# Minibinder design against a Chloroflexota HicB family antitoxin

The target is a type II toxin-antitoxin system HicB family antitoxin from a Chloroflexota bacterium.

Target sequence: MDVHDYVRLPYHIGMMRSETVDGNVGWVSWVEELEGCISQGETPAEAASMIYEAMELWIETALESGEAVPFPRPEPAHSGRFQVRLPSSLHTALVRAAEREGVSLNQYVSNSLAAASGWWEVDEGIPARVS

Starting binder sequence: SRRVLRALFRFFRRRPARRRREGRPSRVSREEQAKALLILLDAARDPEVRALSEEEQIREVRRAFREYGLRDLEESPDFDRFVREVFA

The two are predicted to dock like this:
């Protein structure tokens, strides 16, 4: 496989806010499966774009050195069910908010988590994205 | 910049050659990787640092790595080559 073949694989991208040396806020991105594959941008969108150039360079340098390129980890199958512990007052606030919007508590919480995480519903086979 | 990224990737990939006897290779944490990248991008952009001699550039980056808690990285035997690649 060459660089072109690898970059098409569904690698997992991480991102975090960071502070520059000057004290300005920036964004750092990385490829989970490719150790040390990291890039930077001034905005989340820029960091998300720049990581693909970094991935190409990472894979290129690994192939030049005759080193193996890891494959992406399989996406784990999560049930979509989990438990959280909430303060009693927050639980009450969520119930009241759901009632105001005319939806179930479950639907209200699900929508709120989707908005907070940048997830949006997709057709089967297209992964969700962070925005 | 691409030059900084290529140098960094080679440096991180080759770092653990010193100890292979037992256990897993030591991984550089994401926090350490982020600090290293930011230090190098700042140094590569700084006209005063770019104007320094090669030896002075190495000393400046080594000092910054020490200051920001990256002592294990700056003590790597490949560190000088790594810095030369950044400014080449």
């Amino acid at each position: 496989m060459d660089v072109h073949d690898y970059v098409r694989l569904p690698y997992h991208i991480g991102m975090m806010r960071s502070e520059t040396v000057d004290g300005n806020v920036g964004w750092v991105s990385w490829v989970e499966e490719l150790e040390g594959c990291i890039s930077q941008g001034e905005t989340p969108a820029e960091a998300a774009s720049m990581i693909y150039e970094a991935m190409e360079l990472w894979i290129e340098t690994a192939l030049e050195s005759g080193e193996a390129v890891p494959f992406p980890r399989p996406e784990p199958a999560h049930s979509g069910r989990f438990q959280v512990r909430l303060p009693s007052s927050l639980h009450t606030a969520l119930v009241r908010a759901a009632e105001r919007e005319g939806v179930s508590l479950n639907q209200y919480v699900s929508n709120s988590l989707a908005a907070a995480s940048g997830w949006w519903e997709v057709d089967e086979g297209i992964p969700a994205r962070v925005s | 910049s691409r030059r900084v990224l290529r140098a960094l990737f080679r440096f991180f990939r080759r770092r653990p050659a010193r100890r292979r006897r037992e256990g897993r290779p030591s991984r550089v944490s994401r926090e350490e990787q982020a600090k290293a990248l930011l230090i190098l991008l700042d140094a590569a952009r700084d006209p005063e640092v770019r104007a320094l001699s090669e030896e002075e550039q190495i000393r400046e980056v080594r000092r910054a790595f020490r200051e920001y808690g990256l002592r294990d990285l700056e003590e790597s035997p490949d560190f000088d080559r790594f810095v030369r690649e950044v400014f080449a």

All structures here are predicted, and every effect on binding is computed from them rather than measured.

## The target's G36 loop and the strand that follows

Trial 1 changes F to Y at position 12, in binder helix 1, where the phenyl ring lies against target G36. Predicted engagement of the target is essentially unchanged, so the starting design remains the parent sequence, the best so far and the basis of the next trial. Y12 also rests on G36. Glycine leaves the backbone exposed, and either ring can presumably cover it.

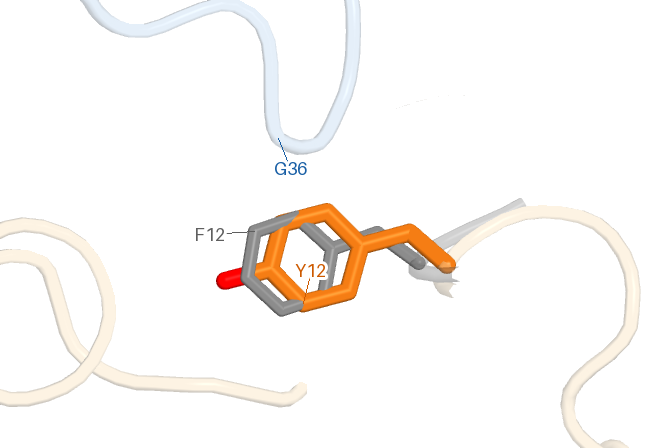
F to Y at position 12 beside target G36, with the old side chain gray, the new one orange and target residues blue. Throughout, dashed lines are the polar contacts of just the one model drawn; the text follows the consensus of the predictions, so the two can differ.

Trial 2 changes L to V at position 37, in helix 2, where leucine spans target strand residues I38, S39 and Q40. By the model's reckoning, the variant is a weaker binder than the parent sequence. V37 reaches only I38. Valine is shorter and less comfortable in a helix, and either property could explain the loss.

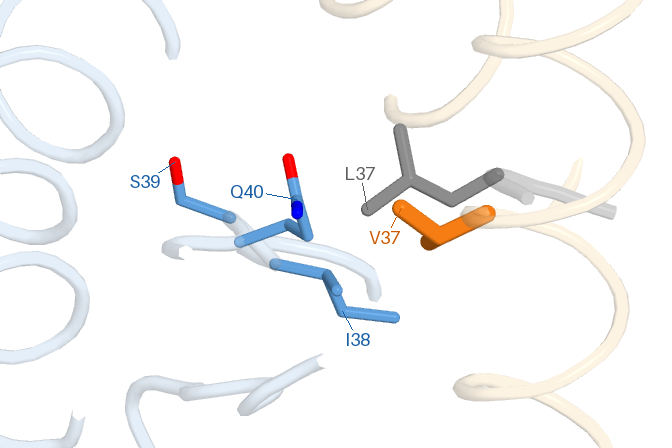
L to V at position 37, with target I38, S39 and Q40.

Trial 3 changes L to Q at position 38, also in helix 2, where leucine touches target Q40. In the prediction, the variant looks like a better binder, and it becomes the parent sequence. Q38 lies against target T20 and V21 and hydrogen bonds to the V21 backbone. Elsewhere, binder Q33 meets target I38 and binder L41 leaves target Q40. The gain may come from engaging this new patch, where a strand runs into a loop.

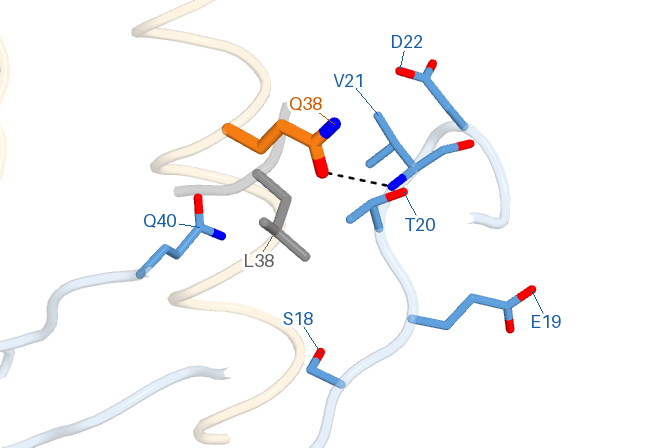
L to Q at position 38, with target T20, V21, Q40 and their neighbors.

## The target helix and the surface around V21 and M16

Trial 4 combines R to K at position 6 with Q to V at position 38. In helix 1, R6 touches target L57 and T61 and forms salt bridges with E60 and E64, while Q38 contacts target T20 and V21. The pair is expected to leave binding as is and is not kept. K6 retains all but the E64 bridge, V38 touches only T20, and binder R10 picks up target T61. Neither the E64 bridge nor the V21 hydrogen bond seems essential, although opposing effects could be canceling.

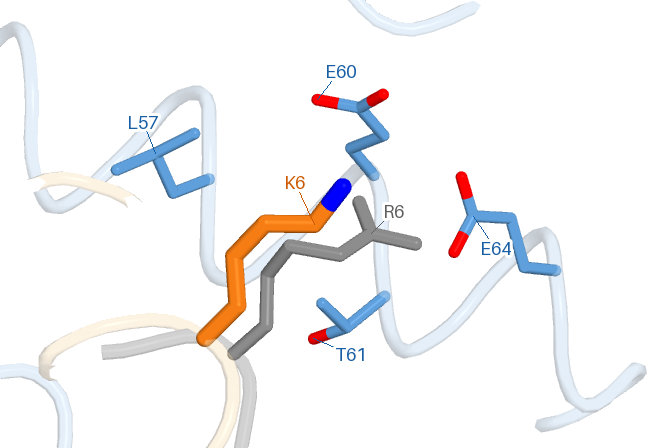
R to K at position 6, with target L57, E60, T61 and E64.

Trial 5 changes K to E at position 35, in helix 2, where lysine leans on target V21. According to the structural model, the substitution decreases binding. The glutamate hardly reaches V21, and binder Q38 trades its hydrogen bond to the V21 backbone for one to target Q40. Lysine's longer hydrocarbon stem probably covers valine better, and a negative charge may be unwelcome near the loop carrying target D22.

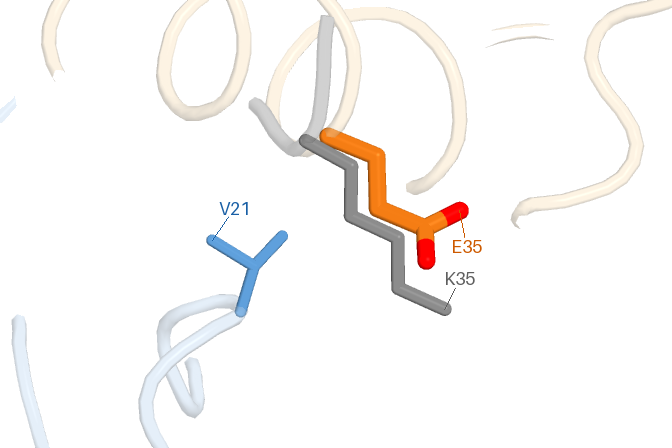
K to E at binder position 35, with target V21.

Trial 6 changes E to T at position 31, in helix 2, where glutamate rests against target M16. Computed engagement of the target holds steady, and the parent sequence stays. The shorter T31 only grazes M16, which suggests that this contact contributes little.

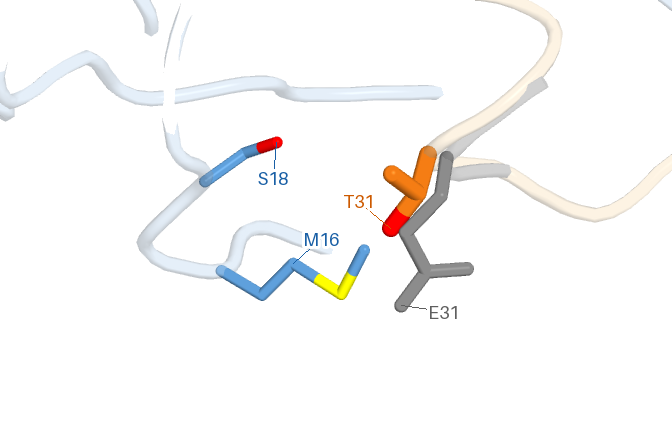
E to T at position 31, with target M16 and S18.

Trial 7 combines R to P at position 6 with R to K at position 13, both in helix 1. R6 has the contacts described above. R13 lies along target W58, T61 and A62, hydrogen bonds to T61 and the W58 backbone, and pairs with E67. The model rates this variant a weaker binder than the parent sequence. P6 keeps only L57, K13 keeps only the E67 salt bridge, and binder R2 slips off L57. Proline may distort the helix, and lysine lacks arginine's flat hydrogen-bonding head, but the trial cannot separate these effects.

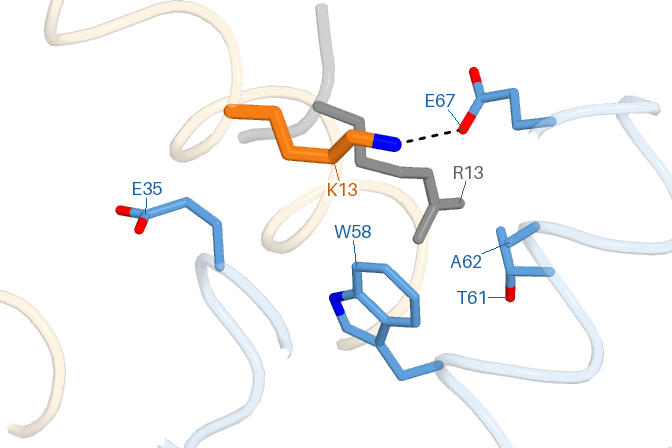
R to K at position 13, with target E35, W58, T61, A62 and E67.

## The surface around target W30 and the binder's outer positions

Trial 8 combines R to W at position 2 with R to S at position 30. R2, early in helix 1, touches target L57 and pairs with E60. R30, in helix 2, lies on target M16 and W30 and pairs with E32. As modelled, the variant looks like a far worse binder. No reliable bound arrangement emerges, so there are no new contacts to interpret. Losing charge pairs at separate sites may contribute, as may the bulk of tryptophan.

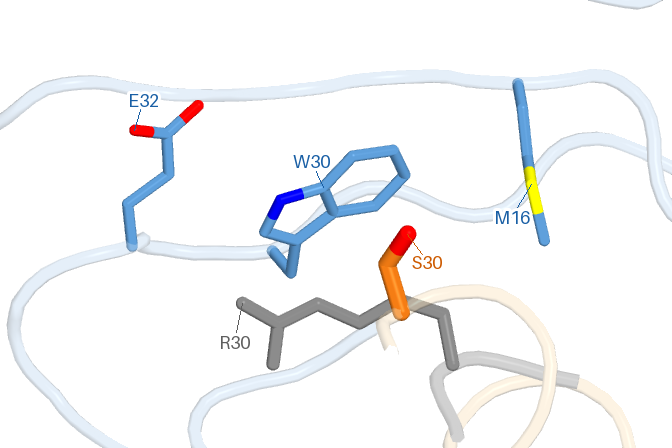
R to S at position 30, with target M16, W30 and E32.

Trial 9 changes R to S at position 30 alone, again replacing the arginine that touches target M16, W30 and E32. This substitution is expected to weaken binding. S30 keeps only W30, and new contacts from binder R27 and V28 to target E35 do not compensate. Lost reach and serine's modest helix preference are both plausible causes. The milder outcome suggests that tryptophan at position 2 adds to the damage in trial 8.

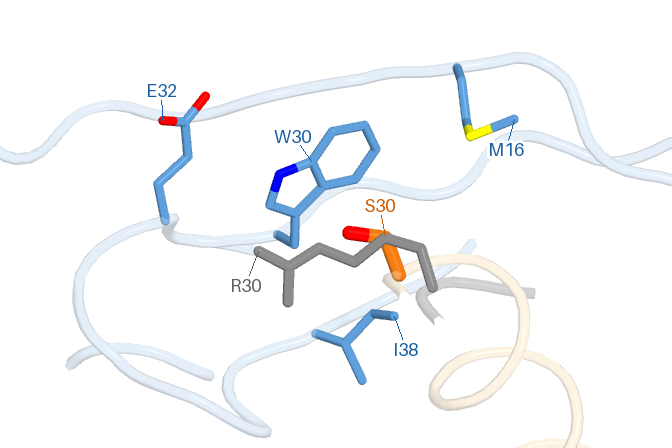
R to S at position 30, with target M16, W30, E32 and I38.

Trial 10 changes Y to L at position 68, in helix 4, where the ring touches target V21. The structural model finds binding unaffected, and the substitution is dropped. L68 has no consistent target contact, while binder R13 gains a hydrogen bond to the target T61 backbone. The tyrosine contact appears to be peripheral.

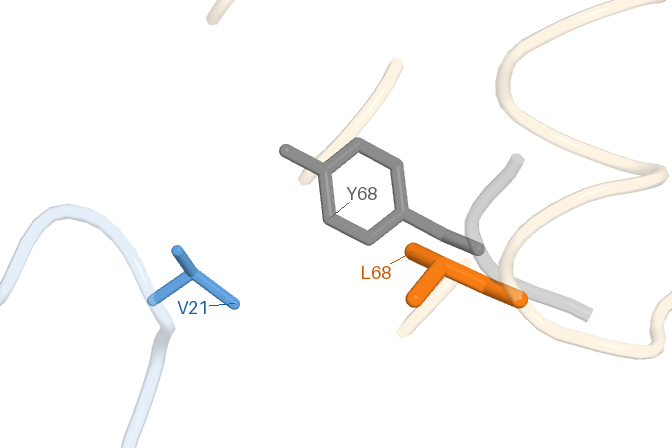
Y to L at position 68, with target V21.

Trial 11 combines R to G at position 30 with E to I at position 31, replacing neighbors that both touch target M16, with R30 also reaching W30 and E32. Predicted engagement of the target wanes sharply. The model cannot place the variant with confidence. Glycine beside a branched isoleucine may destabilize this part of helix 2, on top of removing the arginine's contacts, though neither substitution is tested alone.

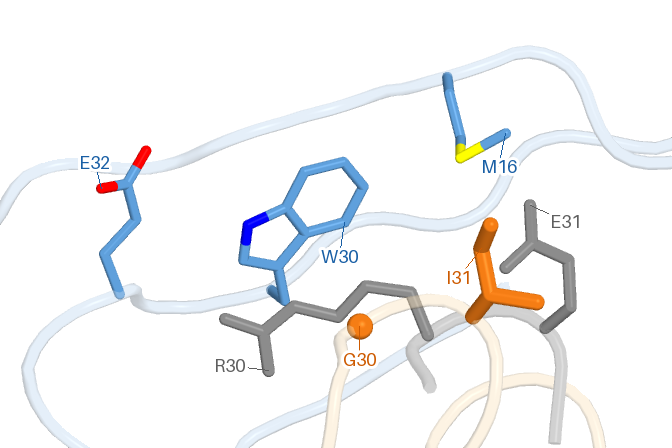
R to G at position 30 and E to I at position 31, with target M16, W30 and E32.

Trial 12 changes R to E at position 71, in helix 5, where arginine makes no lasting contact with the target. By the model's reckoning, the variant is about as good a binder as the parent sequence, which stays. E71 is equally uninvolved, which probably explains why reversing the charge matters so little.

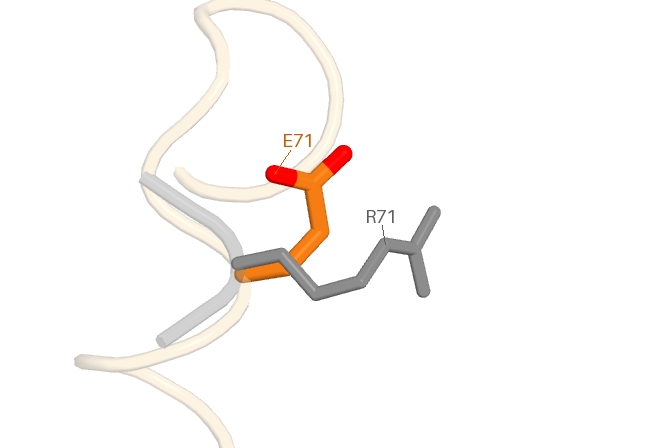
R to E at position 71, with no target residue near enough to draw.

## Helices 1 and 2 along the target's helix and loops

Trial 13 combines R to E at position 2 with Q to S at position 33. R2 touches target L57 and pairs with E60, and Q33, in helix 2, touches target I38. The modelled variant looks like a better binder and becomes the parent sequence, carrying both substitutions. E2 keeps L57 without the salt bridge, and S33 keeps I38. Binder L5, R10 and R27 gain contacts with target A54, T61 and E35, respectively, while binder R13 leaves W58 and L37 leaves Q40. The binder may be seated better, but the contacts offer no clear explanation, and neither substitution can be credited alone.

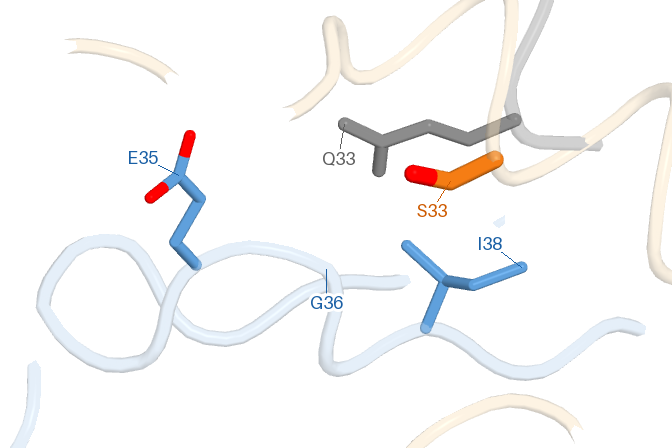
Q to S at position 33, with target E35, G36 and I38.

Trial 14 changes P to R at position 16, in helix 1, where proline has no regular target partner. The substitution is expected to improve binding and is carried forward. R16 lies against target loop residue E35 and forms a salt bridge with it, while binder R27 loses its backbone hydrogen bond there. The long, positive side chain suits this acidic spot, and removing proline may also steady the helix.

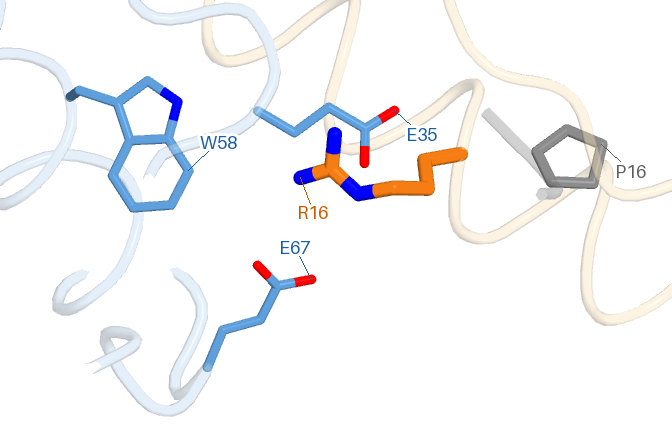
P to R at position 16, with target E35, W58 and E67.

Trial 15 changes Q to F at position 38, where glutamine touches target T20 and V21 and hydrogen bonds to the V21 backbone. According to the structural model, binding is about the same, so Q38 stays. F38 covers both residues without the hydrogen bond. Glutamine, phenylalanine and the valine of trial 4 all reach T20, whereas the original leucine does not, so occupying this patch may matter more than polarity.

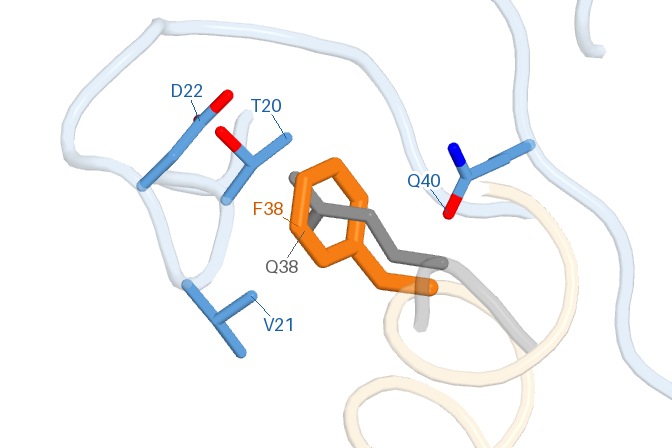
Q to F at position 38, with target T20, V21, D22 and Q40.

Trial 16 changes R to H at position 13. Here arginine touches target T61, A62 and E67, hydrogen bonds to T61 and the W58 backbone, and forms a salt bridge with E67. Computed engagement of the target intensifies, and this variant becomes the parent sequence. H13 keeps those hydrogen bonds, adds one to the A62 backbone, and nestles against W58, T61 and A62. Binder R20 takes over the E67 bridge, and R16 gains a hydrogen bond to the target E35 backbone. A compact polar ring seems to fit this site well. Charge alone appears less useful, consistent with the lysine of trial 7.

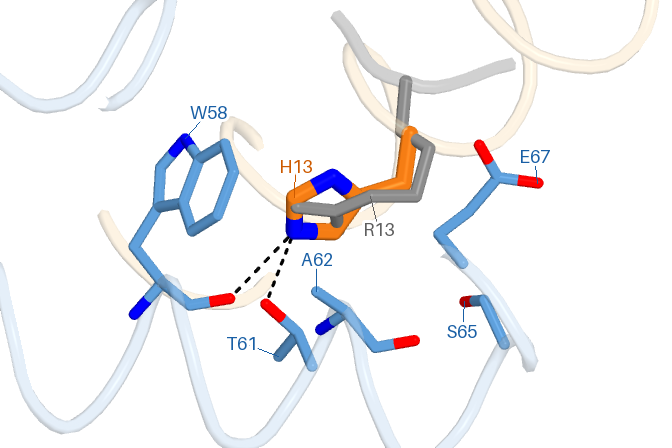
R to H at position 13, with target W58, T61, A62, S65 and E67.

Trial 17 changes R to A at position 30, where arginine now touches only target W30. The model judges the variant as good a binder as the parent sequence, and R30 is retained. A30 still meets W30. The contrast with serine in trial 9 may reflect alanine's stronger helix preference, or the fact that this arginine no longer has M16 and E32 contacts to lose.

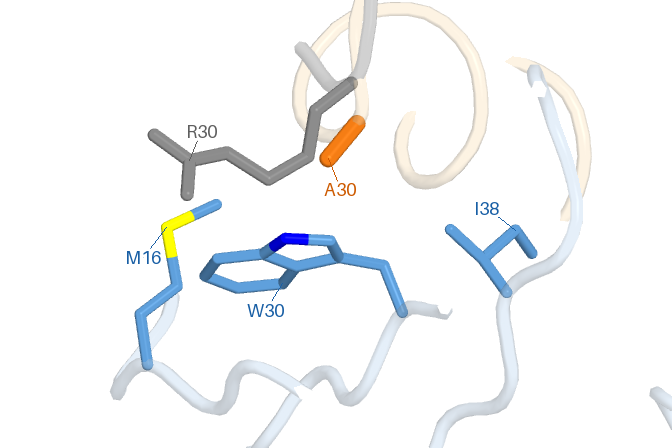
R to A at position 30, with target M16, W30 and I38.

Trial 18 changes D to N at position 42, in helix 2, where aspartate sits near the similarly charged target D22. In the prediction, the variant looks like neither a better nor a worse binder, and it is not adopted. N42 only brushes target V21 and D22. The repulsion it removes is probably weak, perhaps because water screens it.

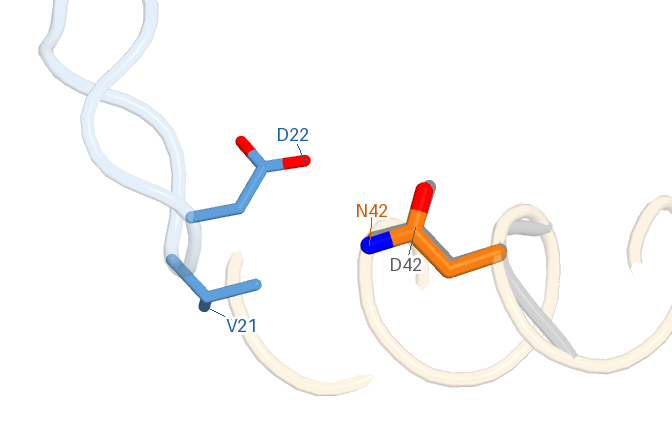
D to N at position 42, with target V21 and D22.

## What the target wants from a binder

The best design is the trial 16 variant, which differs from the start by E2, H13, R16, S33 and Q38. It is predicted to bind far better than the starting design, with a confidently modelled interface.

Final binder sequence: SERVLRALFRFFHRRRARRRREGRPSRVSREESAKALQILLDAARDPEVRALSEEEQIREVRRAFREYGLRDLEESPDFDRFVREVFA

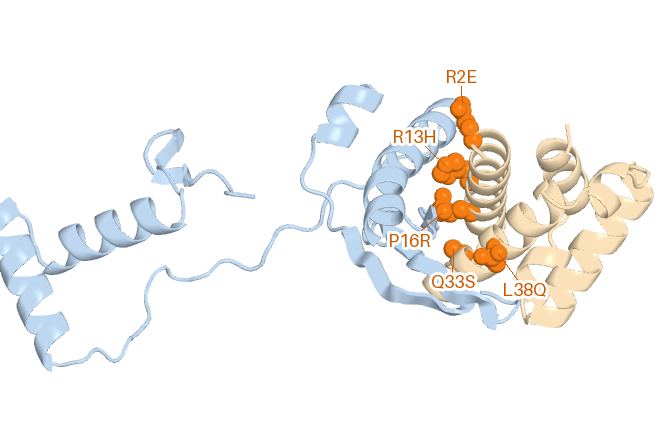
The final complex, with the target pale blue, the binder pale orange and side chains that differ from the start as orange spheres.

The predictions favor an interface carried by binder helices 1 and 2. In helix 1, L5 and F9, both left untested, provide hydrophobic cover for target A54 and L57, with F9 also reaching W58. Position 12 accepts either F or Y over target G36. Histidine is preferred at position 13, where it both packs and hydrogen bonds at target W58, T61 and A62, and arginine at position 16 suits target E35. Binder R6, R10 and R20 pair with target E60, E64 and E67, but positive charge is not needed everywhere, since E2 is favored together with S33.

In helix 2, the predictions favor leucine's reach at position 37, lysine over glutamate at position 35, and a side chain at position 38 that meets target T20, whether polar or aromatic. Position 30 accepts arginine or, in the final design, alanine. The substitutions tried singly at positions 31, 42, 68 and 71 make little computed difference.

The predictions argue against valine at position 37 and serine at position 30. They also disfavor P6 with K13 and, most strongly, W2 with S30 and G30 with I31.